# Antibody variants against a YdhG-like protein

The target is a YdhG-like domain-containing protein from Propionibacteriaceae.

Target sequence: MAENKPQTVDEYVESVPAASREHFDELRRLARESLPAATEVLGYGILGYQVPGRKGRAYISGWRDHVAIYPIPGDDELAAELAPFQRGKGTLWFTLTEPLPAELIRRTLRALLG

Starting antibody Fv, with heavy and light chains each numbered sequentially: VH: QVQLVQSGAEVKKPGSSVKVSCKASGYTSEDYFFSWVRQAPGQGLEYLGIINLINGLTNYNEKFKGRVTITADKSTSTAYMELSSLRSEDTAVYYCARQGPPGGYDDDDSAVWGQGTMVTVSS VL: DVVMTQSPLSLPVTLGQPASISCRSSQSLVDGNTLAQLYWFQQRPGQSPRRLIYEVSNRASGVPDRFSGSGSGTDFTLKISRVEAEDVGVYYCMQRDFWSWTFGQGTKLEIK

The two are predicted to dock like this:
């Protein structure tokens, strides 16, 4: 029985649901590869990426039925390519029943912080 | 549309416990965070704690740690809040509330409150 | 721990006139391009709270356009451009992440 919210990045990663484990681990790998200058941090109780000395963060998360990236990048062309994955104002939503679009995600993460 | 339906009003004696339920119905496509908030008569809103229905992780307002227990039954989309060692100052309306992930589509439509459960501690 | 402080706590307003409520956080909220998690709620007498504004400045569905939110960092404001009788109630700002909610003390809006 879990009694407290995650206090560290490792605790958050361990708390990701089993159903999204594979997709989340792949998304985390893509984030680390795409953002070599970023550090992993906790923000909003989920996994964030931040480059020291720069404003802004990108976040990834794993849920029962999807994985997500926050936010939508500002590049109009890239945002148009991401439209099929957009939910709400700032969520890129990826179903667990399809492979992650790895190259699109790399481009997205680099646009956010790269 | 997501709706939160809470259990009925309770009258309790000092020193006893109360357990309030909150059932979500309607569309709930992502994740279930249930927060518990109370409001004593004539007072403001006071956060008690939260549970993630997917993994059972909880977080509590430190003021209530040790007296509040939040649990869930994900098969019925129901959260429970139990407050023990009741005192007269625990007399309040207890609300459950749900909100989706920050920045998500559900954030606009997912900030839903239950109807409230009046708990009266008679002393 | 984040503390949210509202001002004023009591706000008598003449019908048809504007109203403004301030909310200050003890810590800067995350507000880059993405995730300023500041909300405004309205609670009419005898009712559950109702969300007015999410993410600082976005009106929730069904909220009239006379309500607007603004601010950044530690200072946030809810404005009502023309107060109507139905606006009587208590207004709360709230900060959140996935694991905690923190409310201001509330501002009671009354028609004088």
């Amino acid at each position: 029985m879990a009694e407290n919210k995650p206090q560290t990045v490792d605790e958050y990663v361990e708390s990701v649901p089993a159903a999204s484990r594979e997709h989340f681990d792949e998304l985390r790998r893509l984030a680390r590869e795409s953002l070599p200058a970023a550090t992993e941090v906790l923000g909003y109780g989920i996994l964030g990426y931040q480059v020291p000395g720069r404003k802004g963060r990108a976040y990834i998360s794993g849920w029962r039925d999807h994985v997500a990236i926050y936010p939508i990048p500002g590049d109009d062309e890239l945002a148009a390519e991401l439209a099929p994955f957009q939910r709400g104002k700032g969520t890129l939503w990826f179903t667990l029943t399809e492979p992650l679009p790895a190259e699109l995600i790399r481009r997205t993460l680099r646009a956010l912080l790269g | 549309q997501v709706q939160l339906v809470q259990s009925g009003a309770e009258v309790k004696k000092p020193g006893s416990s109360v357990k309030v339920s909150c059932k979500a119905s309607g569309y709930t496509s992502e994740d279930y965070f249930f927060s518990w908030v109370r409001q004593a008569p004539g007072q403001g809103l006071e956060y008690l704690g939260i549970i993630n229905l997917i993994n059972g992780l909880t977080n509590y307002n430190e003021k209530f740690k040790g007296r509040v227990t939040i649990t869930a039954d994900k098969s019925t989309s129901t959260a429970y809040m139990e407050l023990s060692s009741l005192r007269s100052e625990d007399t309040a309306v207890y609300y459950c509330a749900r909100q989706g992930p920050p920045g998500g589509y559900d954030d606009d439509d997912s900030a839903v409150w239950g109807q409230g459960t009046m708990v009266t501690v008679s002393s | 721990d984040v503390v949210m402080t509202q001002s004023p706590l009591s706000l008598p307003v003449t019908l048809g006139q504007p109203a403004s409520i301030s909310c200050r956080s003890s810590q800067s909220l995350v507000d880059g391009n993405t995730l300023a998690q500041l909300y405004w709620f309205q609670q009419r007498p005898g009712q559950s709270p109702r969300r007015l504004i999410y993410e600082v400045s976005n009106r929730a569905s069904g909220v009239p356009d006379r309500f607007s939110g603004s601010g950044s960092g530690t200072d946030f404001t809810l404005k009502i451009s023309r107060v109507e009788a139905e606006d009587v109630g208590v207004y709360y700002c709230m900060q959140r992440d996935f694991w905690s909610w923190t409310f201001g003390q509330g501002t009671k809006l009354e028609i004088k």

All structures and binding changes are computed rather than measured, reflecting how a prediction model rates each variant's interface.

## Isoleucine in place of light Phe98

The starting design has no reliable placement on the target, so the contacts of light Phe98 in CDR-L3 are unknown. What does isoleucine do here?

Result: It is predicted to stabilize the complex greatly, and this variant becomes the working design. Light Ile98 rests against target Tyr44, Ile46 and Trp63, a hydrophobic patch that probably suits a compact, branched side chain.

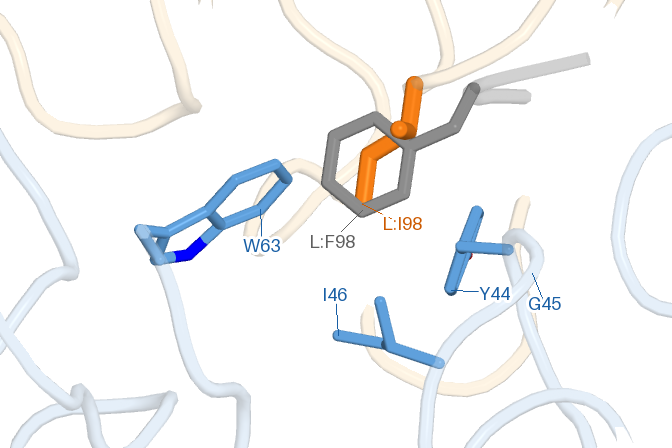
Isoleucine (orange) in place of light Phe98 (gray), with target Tyr44, Ile46 and Trp63 (blue). Dashes in these pictures mark polar contacts in a single prediction; some don't hold up in repeat predictions, and the text doesn't count them.

## Leucine in place of heavy Pro102, aspartate in place of light Glu55

Heavy Pro102 in CDR-H3 touches target Trp63, while light Glu55 in CDR-L2 hydrogen-bonds to the backbone of target Lys89. What happens with leucine and aspartate, respectively?

Result: Predicted stability is essentially unchanged, and the working design stays. Leucine reaches target Tyr44, Ile46 and Trp63, and its backbone bonds to Tyr70; the shorter aspartate has no lasting contact. Gains and losses may cancel.

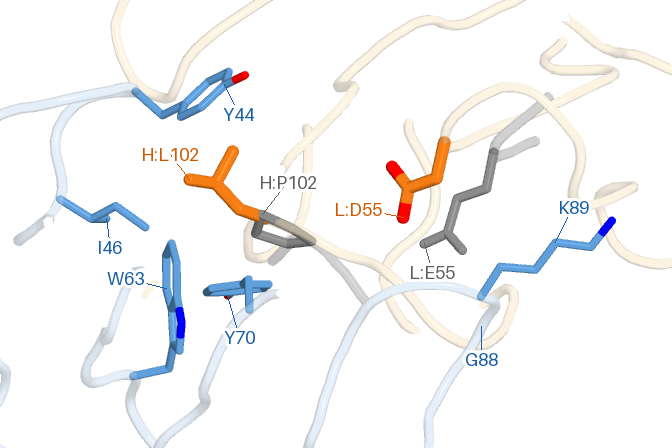
Leucine in place of heavy Pro102 and aspartate in place of light Glu55, with target Trp63, Tyr70 and Lys89.

## Lysine in place of light Thr34

Light Thr34 in CDR-L1 lies against target Pro71. How does a long, positive lysine fare?

Result: The replacement is predicted to destabilize the complex. Lysine still touches target Pro71, so the contacts leave this unexplained.

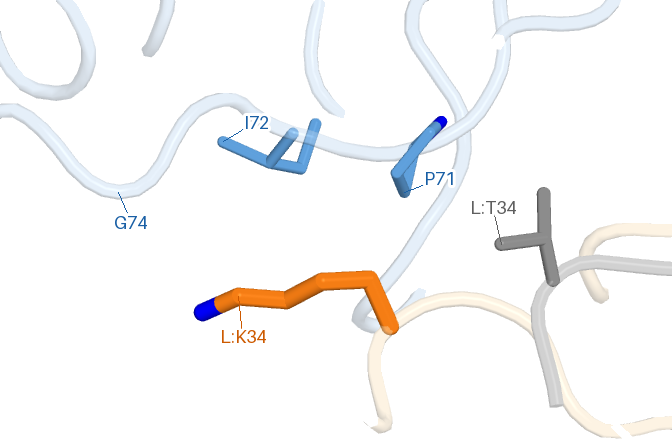
Lysine in place of light Thr34 near target Pro71, with the old binder overlaid on the new pose.

## Isoleucine in place of heavy Asn55, lysine in place of heavy Tyr105

Heavy Asn55 in CDR-H2 grazes target Ser15, and heavy Tyr105 in CDR-H3 leans on target Arg87. What if they become isoleucine and lysine?

Result: Together they are predicted to destabilize the complex severely. Isoleucine still grazes target Ser15, but lysine has no steady partner, and light Glu55 and Ile98 lose their respective contacts with target Lys89 and Ile46. Repulsion between the new lysine and target Arg87 may contribute.

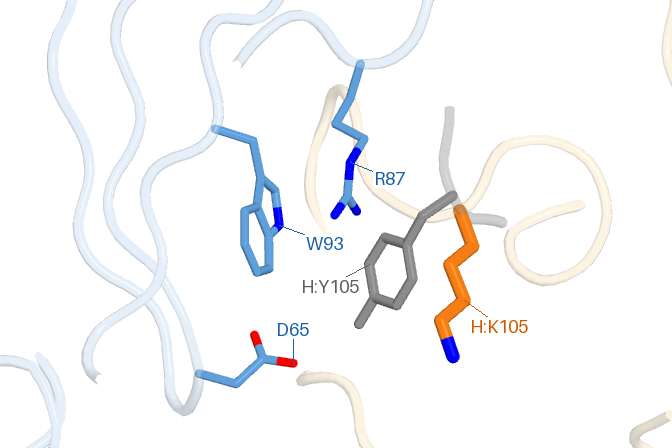
Lysine in place of heavy Tyr105, with target Asp65, Arg87 and Trp93.

## Glutamine in place of light Trp99

Light Trp99 in CDR-L3 covers target Lys5 and Pro6. What follows from a smaller, polar glutamine?

Result: A large destabilization is predicted. The antibody sits differently, with glutamine against target Trp63, suggesting that the broad ring helps set the binding orientation.

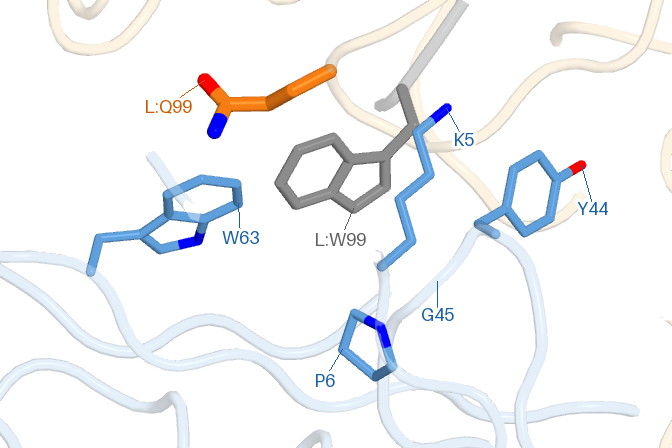
Glutamine in place of light Trp99, with target Lys5, Pro6 and Trp63.

## Asparagine in place of heavy Glu30, glutamate in place of light Ile98

Heavy Glu30 in CDR-H1 brushes target Arg64; light Ile98 meets target Tyr44, Ile46 and Trp63. How do asparagine and glutamate compare?

Result: This variant is predicted to destabilize the complex greatly, leaving no dependable pose. Putting a charge on the hydrophobic patch is a plausible cause, though neither replacement is tested alone.

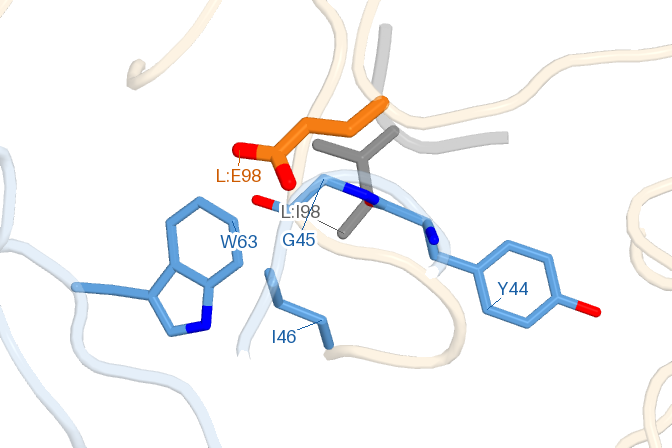
Glutamate in place of light Ile98, with target Tyr44, Ile46 and Trp63.

## Tryptophan in place of light Ile98

Light Ile98 contacts target Ile46 and the rings of Tyr44 and Trp63. What would aromatic tryptophan do among them?

Result: Tryptophan is predicted to destabilize the complex sharply, and the placement becomes uncertain. Since phenylalanine also fares poorly, the site probably lacks room for a ring.

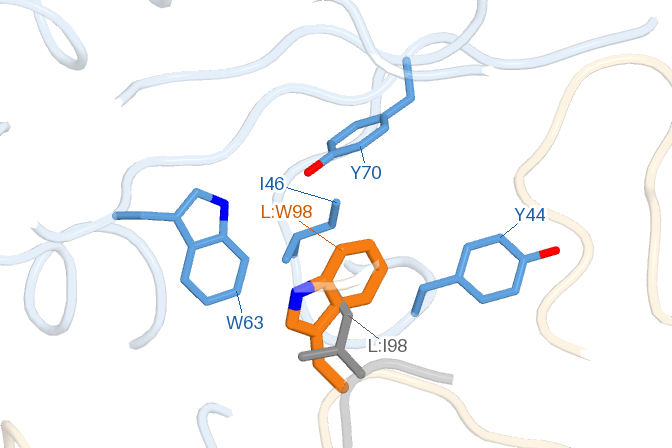
Tryptophan in place of light Ile98, with target Tyr44, Ile46, Trp63 and Tyr70.

## Leucine in place of heavy Asn52, asparagine in place of heavy Tyr105

Heavy Asn52 in CDR-H2 has no consistent target contact, whereas heavy Tyr105 touches target Arg87. What comes of leucine at the first and asparagine at the second?

Result: The pair is predicted to stabilize the complex, and both enter the working design. Leucine just reaches target Trp63, while asparagine makes no steady contact. Heavy Glu30 gains a salt bridge to target Arg64, and heavy Asp31 bonds to the backbone of target Asp65 despite their like charges. These gains may outweigh light Ile98 losing target Tyr44 and Trp63, but neither replacement can take sole credit.

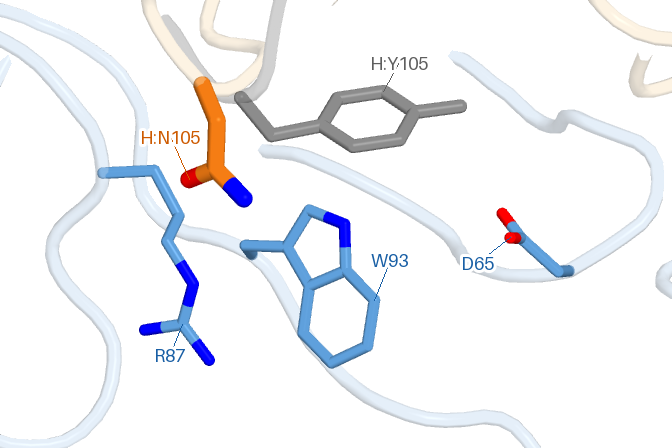
Asparagine in place of heavy Tyr105, with target Asp65, Arg87 and Trp93.

## Tryptophan in place of heavy Gly56, aspartate in place of heavy Asn59

In CDR-H2, heavy Gly56 skims target Ala2 and Glu3, and heavy Asn59 lies against target Lys5. How does the complex respond to tryptophan and aspartate?

Result: It is predicted to be strongly destabilized, with no clear binding arrangement. The loop may need glycine's small size or flexibility, although aspartate could also be responsible.

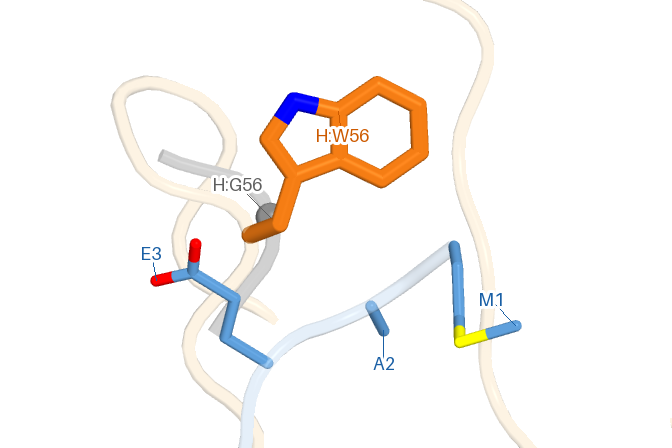
Tryptophan in place of heavy Gly56, with target Met1, Ala2 and Glu3.

## Isoleucine in place of light Leu35

Light Leu35 in CDR-L1 nestles among target Tyr44, Ile46, Tyr59 and Tyr70. What does its isomer change?

Result: Isoleucine is predicted to destabilize the complex greatly. It leaves that cluster for target Lys89, and neighboring loop contacts rearrange. Branching closer to the backbone probably spoils the fit.

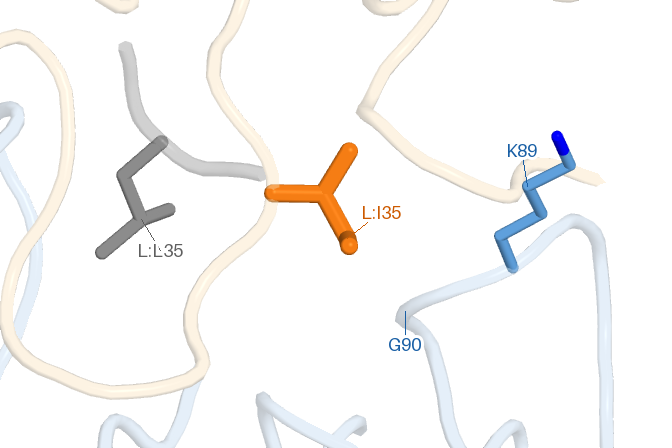
Isoleucine in place of light Leu35 near target Lys89 and Gly90, with the old binder overlaid on the new pose.

## Alanine in place of heavy Pro101, phenylalanine in place of light Leu35

Heavy Pro101 in CDR-H3 sits against target Trp63 and His66, and light Leu35 occupies the target's tyrosine cluster. What about alanine and phenylalanine, one smaller and one larger?

Result: Severe destabilization is predicted. Alanine loses target His66; phenylalanine keeps leucine's partners, but the pose shifts and hydrogen bonds to target Asp65 and Tyr44 disappear, though a new backbone bond to Tyr44 forms. Either size change could be displacing the antibody.

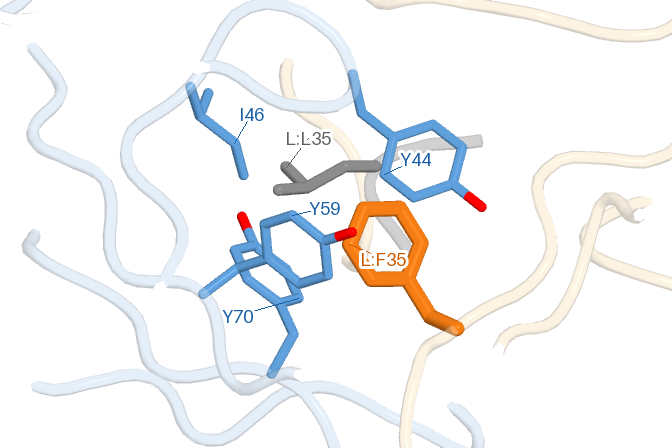
Phenylalanine in place of light Leu35 among target Tyr44, Ile46, Tyr59 and Tyr70, with the old binder overlaid on the new pose.

## Arginine in place of heavy Thr58, aspartate in place of light Ser57

Heavy Thr58 in CDR-H2 pairs backbones with target Glu3 and Lys5, and its hydroxyl bonds to the Glu3 backbone. Light Ser57 in CDR-L2 hydrogen-bonds to target Lys89. What do arginine and aspartate bring?

Result: They are predicted to destabilize the complex. Backbone pairing survives and aspartate forms a salt bridge with target Lys89. Losing the hydroxyl's bond, plus contacts elsewhere with target Asp65 and Tyr70, may cost more than the bridge repays.

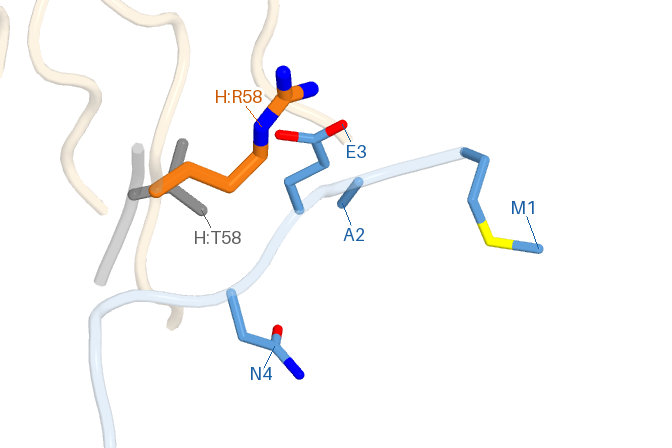
Arginine in place of heavy Thr58, with target Ala2, Glu3 and Asn4.

## Tyrosine in place of heavy Gly104

Heavy Gly104 in CDR-H3 makes no persistent target contact. What happens when it becomes tyrosine?

Result: This replacement is predicted to stabilize the complex and joins the working design. Tyrosine hydrogen-bonds to target Asp65 and rests on target Trp93. Its hydroxyl and ring apparently suit these polar and aromatic neighbors well enough to outweigh contacts lost elsewhere with target Tyr44 and Trp63.

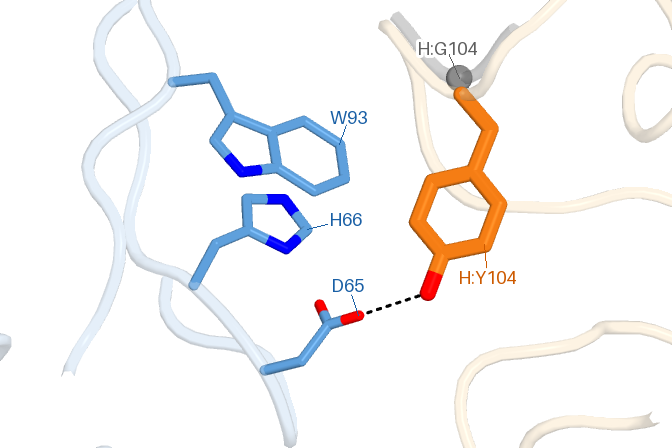
Tyrosine in place of heavy Gly104, with target Asp65, His66 and Trp93.

## Serines in place of light Leu35 and Glu55

Light Leu35 sits in the target's tyrosine cluster, while light Glu55 touches and hydrogen-bonds to target Lys89. How does serine at both positions fare?

Result: The variant is predicted to destabilize the complex greatly, and no trustworthy pose emerges. Small, polar serine probably cannot fill leucine's space, though losing glutamate may contribute.

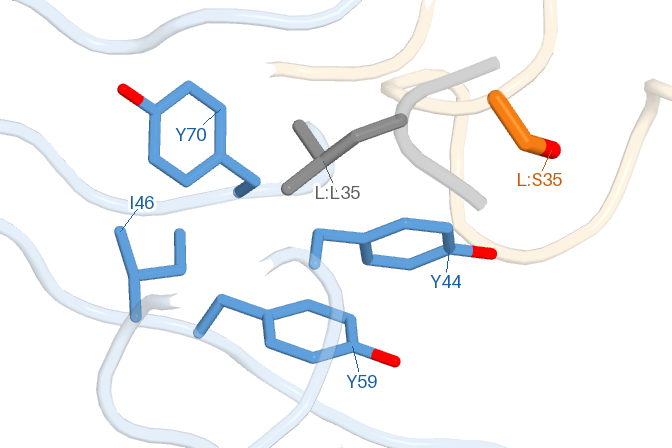
Serine in place of light Leu35, with target Tyr44, Ile46, Tyr59 and Tyr70.

## Isoleucine in place of heavy Leu57

Heavy Leu57 in CDR-H2 contacts target Asn4 and Pro6. Does a switch to isoleucine matter here?

Result: The switch is predicted to destabilize the complex. Isoleucine touches target Lys5 instead, suggesting that leucine's shape better spans this loop.

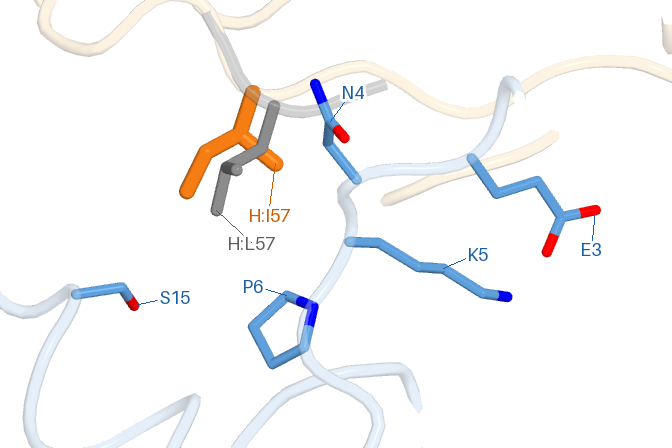
Isoleucine in place of heavy Leu57, with target Asn4, Lys5 and Pro6.

## Aspartate in place of heavy Pro101

The ring of heavy Pro101 meets target Trp63 and His66. What does negatively charged aspartate do there?

Result: Aspartate is predicted to destabilize the complex strongly. It keeps target Trp63 and hydrogen-bonds to His66, but heavy Asp31 loses its contact with target Trp63 and its bond to Asp65. Proline's rigid, uncharged ring may support the surrounding loops.

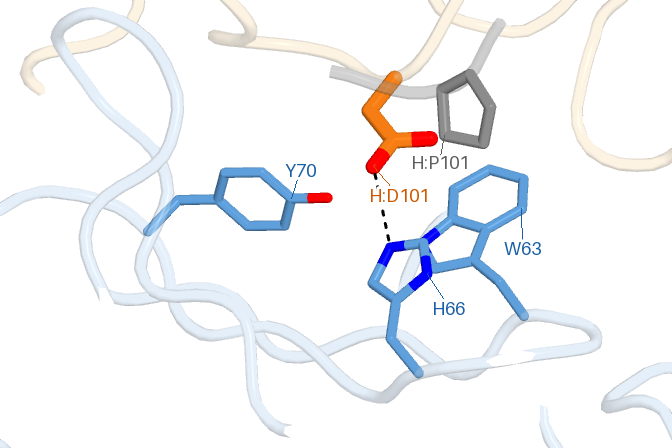
Aspartate in place of heavy Pro101, with target Trp63, His66 and Tyr70.

## What this target wants from a binder

The best variant overall has isoleucine in place of light Phe98, leucine in place of heavy Asn52, tyrosine in place of heavy Gly104 and asparagine in place of heavy Tyr105. Together these are predicted to stabilize the complex greatly over the start, with a confidently modelled interface.

Its sequence: VH: QVQLVQSGAEVKKPGSSVKVSCKASGYTSEDYFFSWVRQAPGQGLEYLGIILLINGLTNYNEKFKGRVTITADKSTSTAYMELSSLRSEDTAVYYCARQGPPGYNDDDDSAVWGQGTMVTVSS VL: DVVMTQSPLSLPVTLGQPASISCRSSQSLVDGNTLAQLYWFQQRPGQSPRRLIYEVSNRASGVPDRFSGSGSGTDFTLKISRVEAEDVGVYYCMQRDIWSWTFGQGTKLEIK

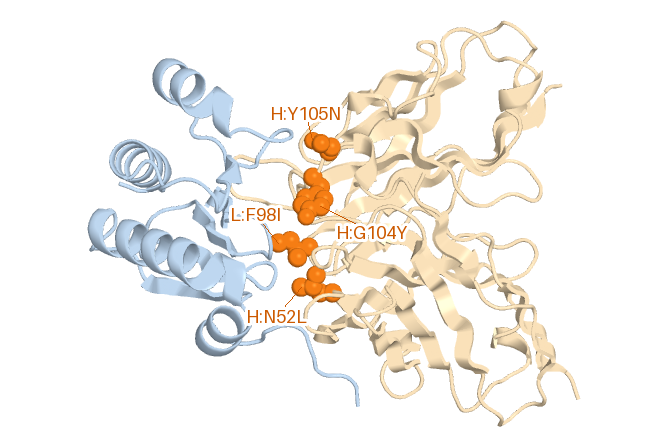
The whole final complex, with the target pale blue, the binder pale orange and side chains that differ from the start as orange spheres.

The predictions favor closely fitted aliphatic side chains on the target's hydrophobic face: light Leu35 among target Tyr44, Ile46, Tyr59 and Tyr70, and light Ile98 against target Ile46 and Trp63. Heavy Phe33, Leu52 and Pro101 also gather around target Trp63. Large rings are favored at light Trp99, over target Lys5 and Pro6, and at heavy Tyr104, beside target Asp65 and Trp93.

Around these, the favored design holds the target's N-terminal loop with heavy Leu57 and the backbone of heavy Thr58. Acidic heavy Glu30 and Asp31 engage target Arg64 and the Asp65 backbone, while light Glu55 and Ser57 hydrogen-bond to target Lys89.

The predictions argue against rings at light 98, isoleucine at light 35 or heavy 57, lysine at light 34, and giving up light Trp99 or heavy Pro101. Paired replacements also caution, less certainly, against negative charge at light 98, positive charge at heavy 105 and bulk at heavy 56.